The target is a FERM domain-containing protein from Entamoeba histolytica, possibly a single domain of it: MTKVVTMRIRFPKTYPVIYKTLRVDGELTVKASIEFIAEALHMPPEDGIGLYLPSAKKWLDNGTTLATYQEDIGEEVCLIHF

The starting binder is a nanobody of 124 residues: QVQLQESGGGLVQAGDSLRLSCAASGRTSSINAVGWFRQAPGKEREFVAGINLRSGSTHYADFVKGRFTISRDNVKNTVYLQMNSLKPEDTAVYYCAADRLSLYVDEPRFADYWGQGTQVTVSS

Structure prediction before any mutation:
Amino acid sequence: MTKVVTMRIRFPKTYPVIYKTLRVDGELTVKASIEFIAEALHMPPEDGIGLYLPSAKKWLDNGTTLATYQEDIGEEVCLIHF
Amino acid sequence: QVQLQESGGGLVQAGDSLRLSCAASGRTSSINAVGWFRQAPGKEREFVAGINLRSGSTHYADFVKGRFTISRDNVKNTVYLQMNSLKPEDTAVYYCAADRLSLYVDEPRFADYWGQGTQVTVSS
Repeated sequence: MTKVVTMRIRFPKTYPVIYKTLRVDGELTVKASIEFIAEALHMPPEDGIGLYLPSAKKWLDNGTTLATYQEDIGEEVCLIHF
Repeated sequence: QVQLQESGGGLVQAGDSLRLSCAASGRTSSINAVGWFRQAPGKEREFVAGINLRSGSTHYADFVKGRFTISRDNVKNTVYLQMNSLKPEDTAVYYCAADRLSLYVDEPRFADYWGQGTQVTVSS
């Protein structure tokens, strides 16, 4: 069974969604997850966008899987430009 | 937008089988996952079975114990729930639900779209 991560995402103002709690494939990298979300919402690909964890004041590394951050992601995660 | 319509419910006897259908229309290519839920009178809606439409991966509630099978027909944009060995405690309104993003829909909060429900009644 694929590892599953539950996360609550705050989206950029340009997206058609403000917040959404998701069941995401935890074996995807942060970068792949951002690309999947953009494609599923029919948003164009963007440079300079990432997942930010406000509680820890850190950016999630694009090359690392979401499951690696699973205990940290239990709170809100922001999809924003850096 | 996506519209979901359940069908196939009815009155059956314990031990019988039923096949429920969840037909999707509208922007169906945007759906990532579908789940079946049920709600008996006076109870909360509970997860039954789910399928990811991209991978075909399936998931079941523990009470299913191999009696129900979820499947899909991507040509018809329809998800099925085959229910075998039905018991009186399976009596409920069955709903299909869908989401664009989640890997699977195993709780109501993950669903953006819901059908109207189909009644299944199992007499002893």

Both chains are numbered sequentially, without an antibody numbering scheme. The site spans target strand residues V4, T6 and K20 to D25, helix residues F36, I37, A40 and L41, and loop residues M1, F11 and H42. The nanobody meets it mainly through its CDR3 loop. All structures and effects here come from a computer model, plausible but untested. Each trial modifies the current lead, initially the starting binder.

Trial 1. What happens with N32→R in CDR1 plus S102→G, L103→Q and Y104→I in CDR3?

Prediction: The variant underperforms in silico. Binder S102 and L103 normally hydrogen-bond to the backbone of target R23, while N32 and Y104 only graze F36 and R23. The model cannot place the variant reliably, so its contacts are unknown and no single substitution can be blamed.

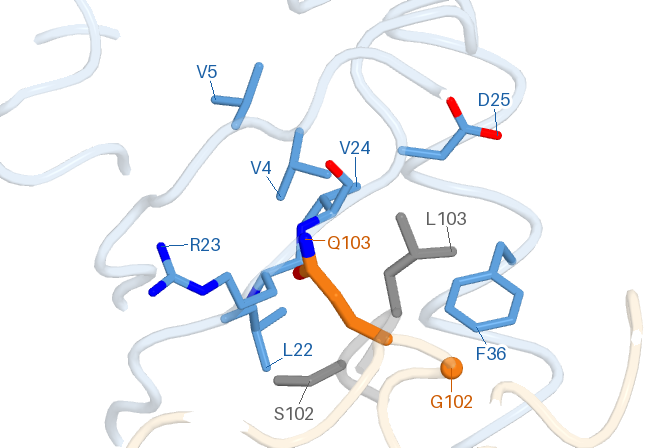
L103→Q and S102→G near target R23, V24 and D25, with old side chains gray, new ones orange and target residues blue. Here and below, any dashes link polar atoms that lie close in one sampled model; the text goes by what most predictions agree on, which may be fewer bonds.

Trial 2. How does the binder respond to D106→L in CDR3?

Prediction: The modelled interaction gets weaker, with no dependable pose. D106 rests against target R23 and forms a salt bridge with it. Leucine is similar in size but uncharged, so losing that bridge is the likely cost.

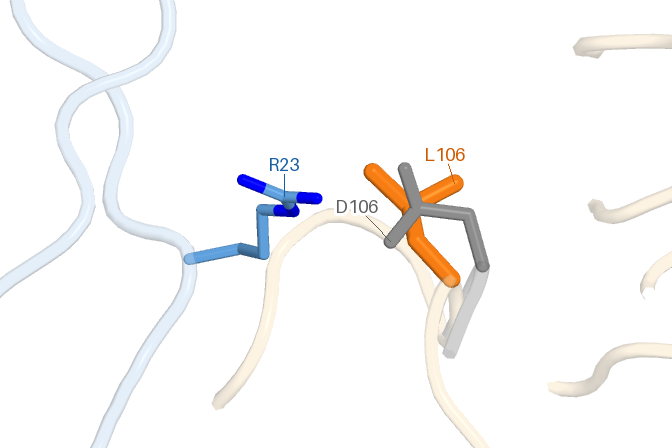
D106→L beside target R23.

Trial 3. And its neighbour, E107→D?

Prediction: This is expected to hurt. E107 also forms a salt bridge with target R23. Aspartate keeps the charge but is one carbon shorter, so reach may matter, though the variant's placement is too uncertain to tell.

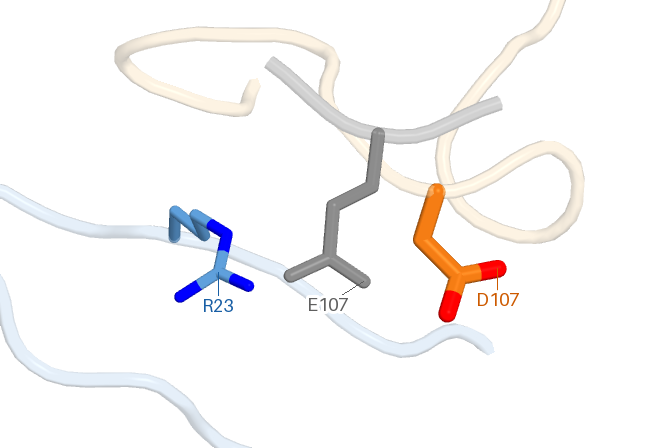
E107→D beside target R23.

Trial 4. What do L101→A, S102→V, L103→V and F110→I do together in CDR3?

Prediction: Predicted binding is reduced, and the pose is unresolved. Binder L101 lies against target K20, L22 and L41, and F110 covers T6 and T21 to R23. Shrinking both may remove important packing, but simultaneous changes to the two residues holding the R23 backbone obscure the cause.

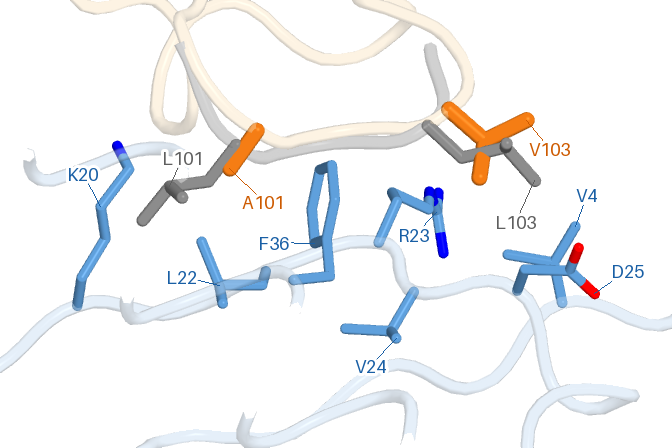
L101→A and L103→V near target K20, L22, R23 and V24.

Trial 5. What about R54→V in CDR2 with R100→M, D106→Y and D112→E in CDR3?

Prediction: The combination is inferior by the score. In the lead, R54 contacts target F36, R100 skims the helix, and D106 and D112 pair with R23 and K20. Removing one acid and lengthening the other could disturb both salt bridges, but there is no reliable structure to check.

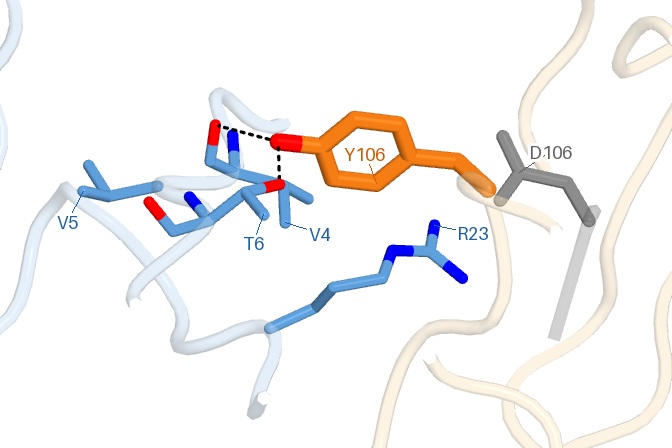
D106→Y near target V4, T6 and R23.

Trial 6. How does S102→W fare alongside E107→D?

Prediction: The pair underperforms in silico and finds no convincing placement. Tryptophan might crowd the spot where the small serine meets target R23. However, E107→D is unfavorable alone, so tryptophan's contribution is unclear.

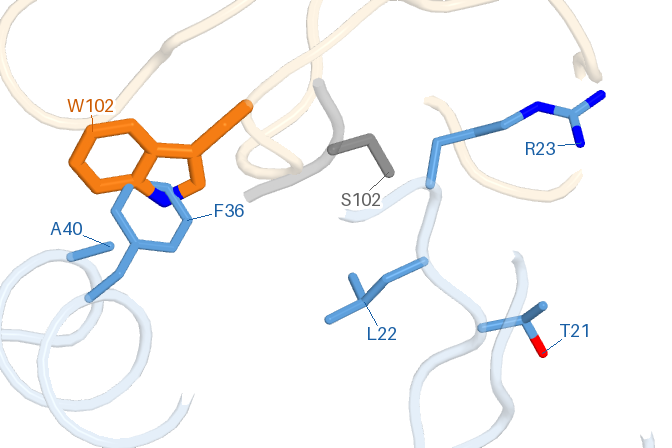
S102→W near target T21, L22 and R23.

Trial 7. What is the effect of D99→M in CDR3?

Prediction: It is expected to hurt. Binder D99 forms a salt bridge with target K20, which neutral methionine cannot supply. That may be why the model no longer settles on a pose.

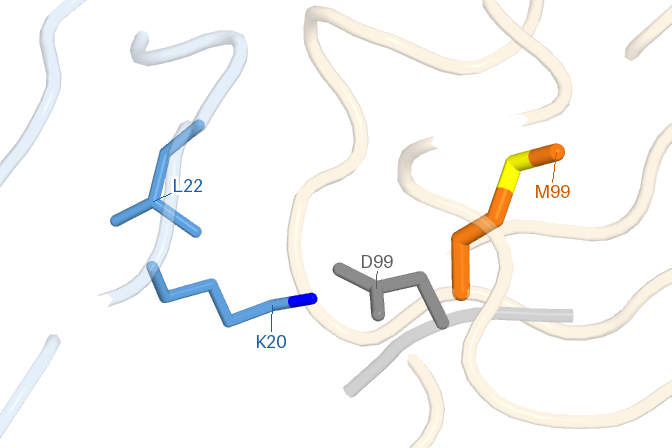
D99→M near target K20 and L22.

Trial 8. What if D99→R comes with F110→W?

Prediction: The modelled interaction weakens, and the binder's position becomes uncertain. Arginine would put a positive charge near target K20, where an acid sits in the lead. Tryptophan would enlarge the ring lying across T21 to R23. Either could be responsible.

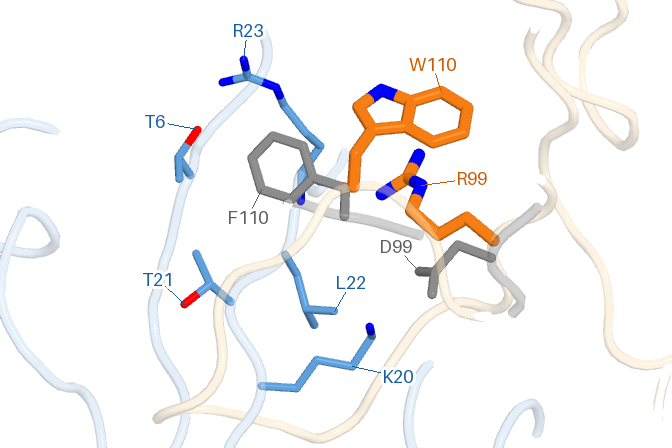
F110→W and D99→R near target T6, K20, T21 and R23.

Trial 9. What does R54→G do by itself?

Prediction: Predicted binding drops, with no trustworthy pose. Binder R54 leans on the ring of target F36. Glycine removes that side chain and may loosen CDR2, which suggests that this contact outside CDR3 matters.

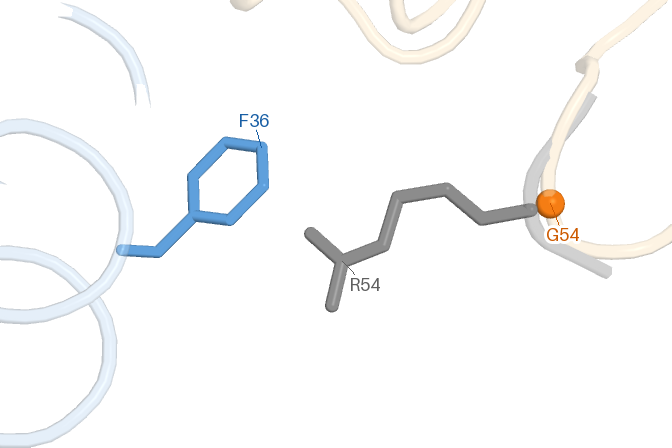
R54→G beside target F36.

Trial 10. How does S30→G in CDR1 work out with S102→A, L103→F and Y104→Q?

Prediction: By the score, this variant is inferior. S30 hardly reaches target H42, and the other three residues line the strand around R23. Losing the serine hydroxyl at 102 or adding bulk at 103 might spoil that fit, but the new contacts cannot be read with confidence.

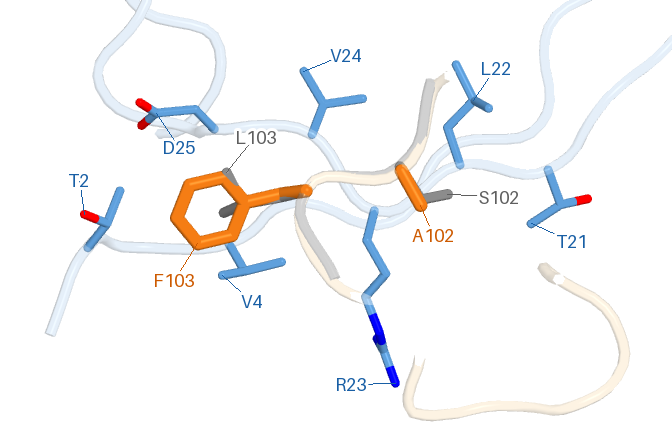
L103→F and S102→A near target V4, R23, V24 and D25.

Trial 11. What follows from D99→Y?

Prediction: Tyrosine underperforms aspartate in silico, leaving the pose in doubt. Its hydroxyl can hydrogen-bond but offers target K20 no negative charge. As with methionine, the missing salt bridge is a plausible cause.

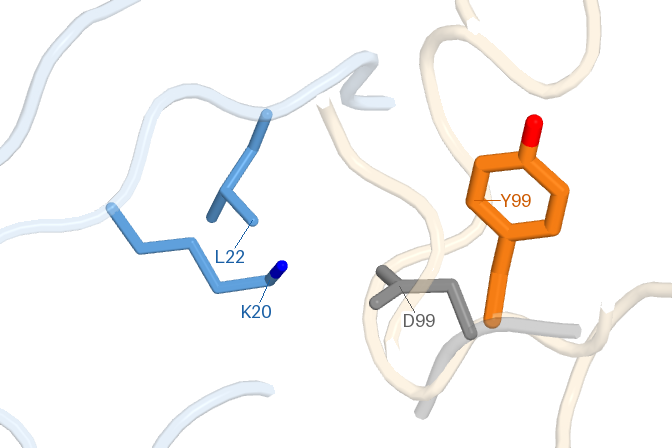
D99→Y near target K20 and L22.

Trial 12. And D99→E together with Y104→T?

Prediction: These are expected to hurt, again without a settled pose. Glutamate preserves the charge facing target K20 but extends it further, so the bridge may depend on length too. Threonine also replaces the ring that brushes R23, and the two effects cannot be separated.

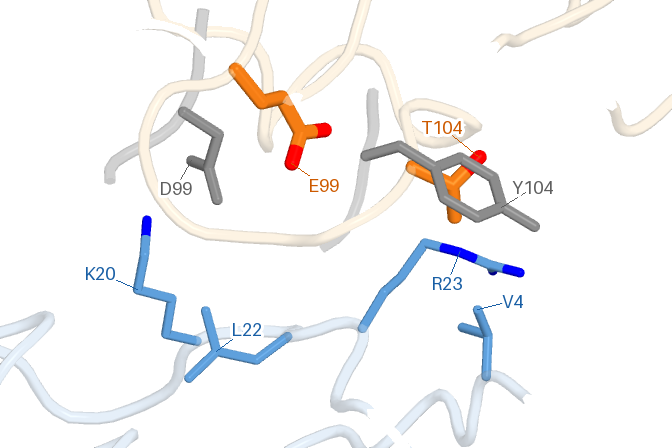
Y104→T and D99→E near target V4, K20 and R23.

Trial 13. Where do L101→S and F110→S lead?

Prediction: The modelled interaction is weaker, and the docking is unreliable. Two large hydrophobic side chains that flank target L22 become small and polar. Much of the binder's packing on the strand and on helix residue L41 is presumably lost.

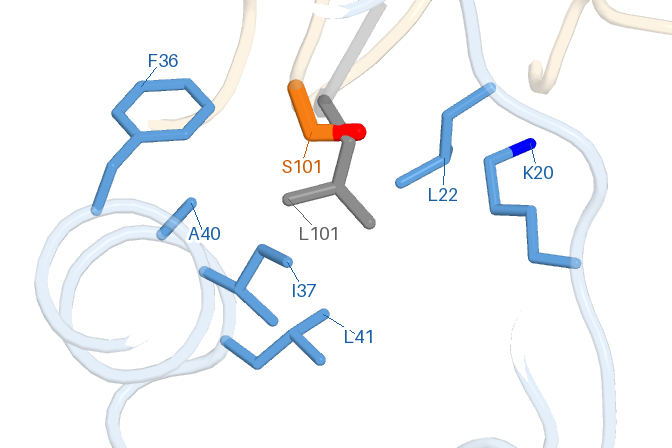
L101→S near target K20, L22 and L41.

Trial 14. What comes of S30→R with Y104→I?

Prediction: Predicted binding is greatly improved, and this becomes the current lead. Binder R30 lies against target H42 and hydrogen-bonds to it, where serine only came close. I104 packs against V4 and R23, where tyrosine made a glancing contact. Elsewhere, binder R54 gains a salt bridge with target E39, though binder R109 now sits near the like-charged R23.

Longer reach at 30 and a snugger hydrophobic fit at 104 could both contribute. Y104→I also appears in trial 1, so it does not guarantee a gain in every setting.

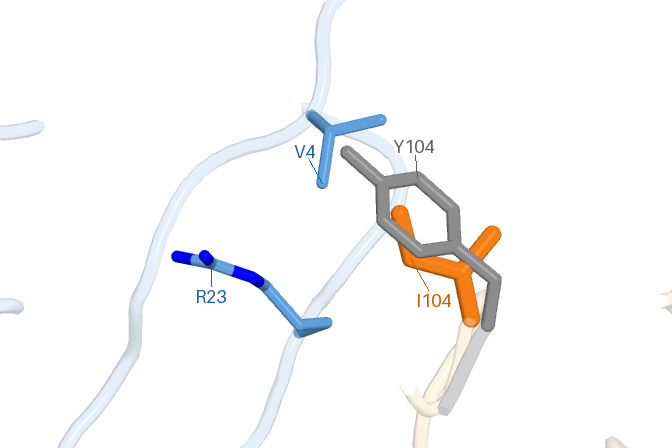
Y104→I beside target V4 and R23.

Trial 15. How does this lead respond to L101→V?

Prediction: The modelled interaction gets much weaker. Valine still touches target L22 and L41 and adds A40, but loses K20. Binder F110 gains a hydrogen bond involving the backbone with K20, and R109 moves away from R23, yet neither compensates. Leucine's length probably helps it span the strand and helix, consistent with the alanine and serine variants.

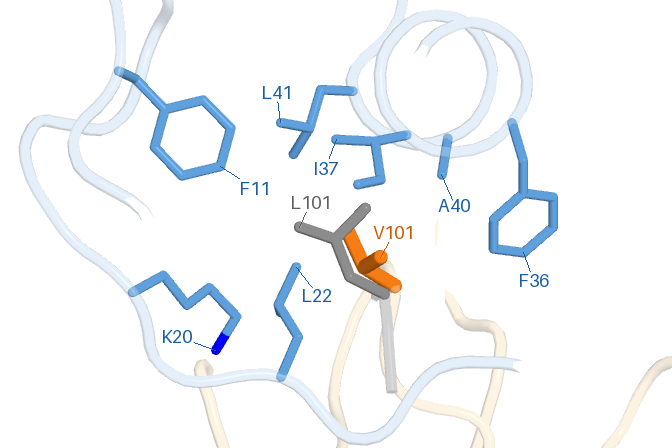
L101→V among target K20, L22, A40 and L41.

Trial 16. What does the same substitution do two residues along, as L103→V?

Prediction: It outperforms the current lead in silico and replaces it. The backbone hydrogen bond to target R23 and the contact with V24 remain. Valine gives up D25 and picks up M1, V4 and R23, a more hydrophobic setting overall. Its branched shape also suits strand-like backbones, which may help. The loss in trial 4 therefore probably stems from the other substitutions or the different background.

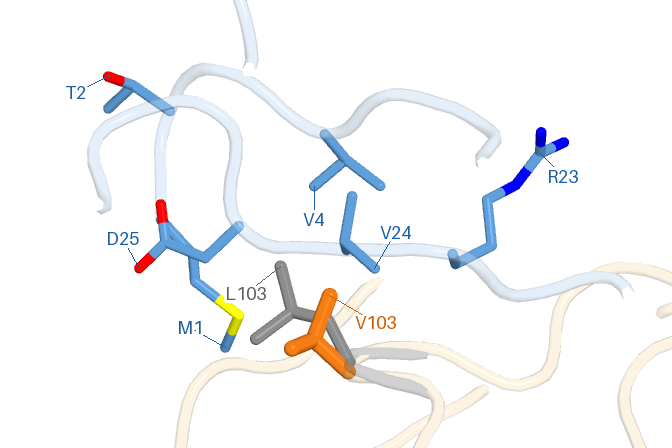
L103→V among target M1, V4, R23 and V24.

Trial 17. What is the result of S57→Y in CDR2 with R100→I, I104→L and R109→I in CDR3?

Prediction: The set is superior by the score and becomes the current lead. Binder R109, whose positive charge lies near target R23, gives way to an isoleucine resting on T21. The rest changes little: L104 keeps the R23 contact, Y57 still only brushes M1, and I100 remains at the fringe of the helix. Relief of charge repulsion is a reasonable explanation, though no substitution is isolated.

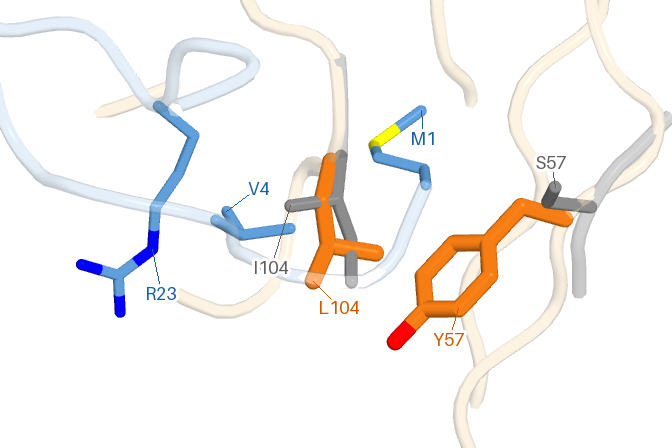
I104→L and S57→Y near target M1, V4 and R23.

The best design overall is this last lead, which carries S30→R, S57→Y, R100→I, L103→V, Y104→L and R109→I. It far outperforms the starting binder in silico, and the model is confident of its interface.

Its sequence is: QVQLQESGGGLVQAGDSLRLSCAASGRTSRINAVGWFRQAPGKEREFVAGINLRSGYTHYADFVKGRFTISRDNVKNTVYLQMNSLKPEDTAVYYCAADILSVLVDEPIFADYWGQGTQVTVSS

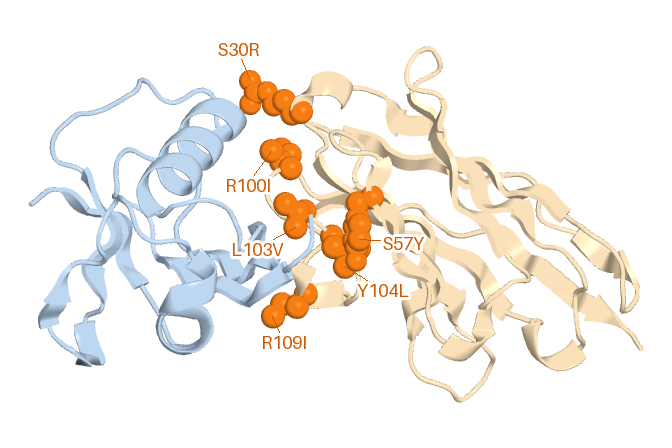
The final complex, with the target pale blue, the binder pale orange and side chains that differ from the start as orange spheres.

What does this target want from a binder?

The predictions favor a CDR3 that lies along the target's K20 to V24 strand and answers its positive charges. Binder D99 and D112 pair with K20, and D106 and E107 with R23. S102 and V103 hold the R23 backbone, with valine preferred over leucine at 103. Hydrophobic packing comes from a full-length leucine at 101 and phenylalanine at 110, supported by aliphatic residues at 104 and 109. Outside CDR3, R54 on target F36 and R30 on H42 extend the interface.

The predictions argue against neutralizing the acids at 99 and 106, shortening E107 or L101, and stripping the side chain from 54. More tentatively, since the evidence comes from combined substitutions, they disfavor replacing S102 or F110 and leaving a positive charge beside target R23.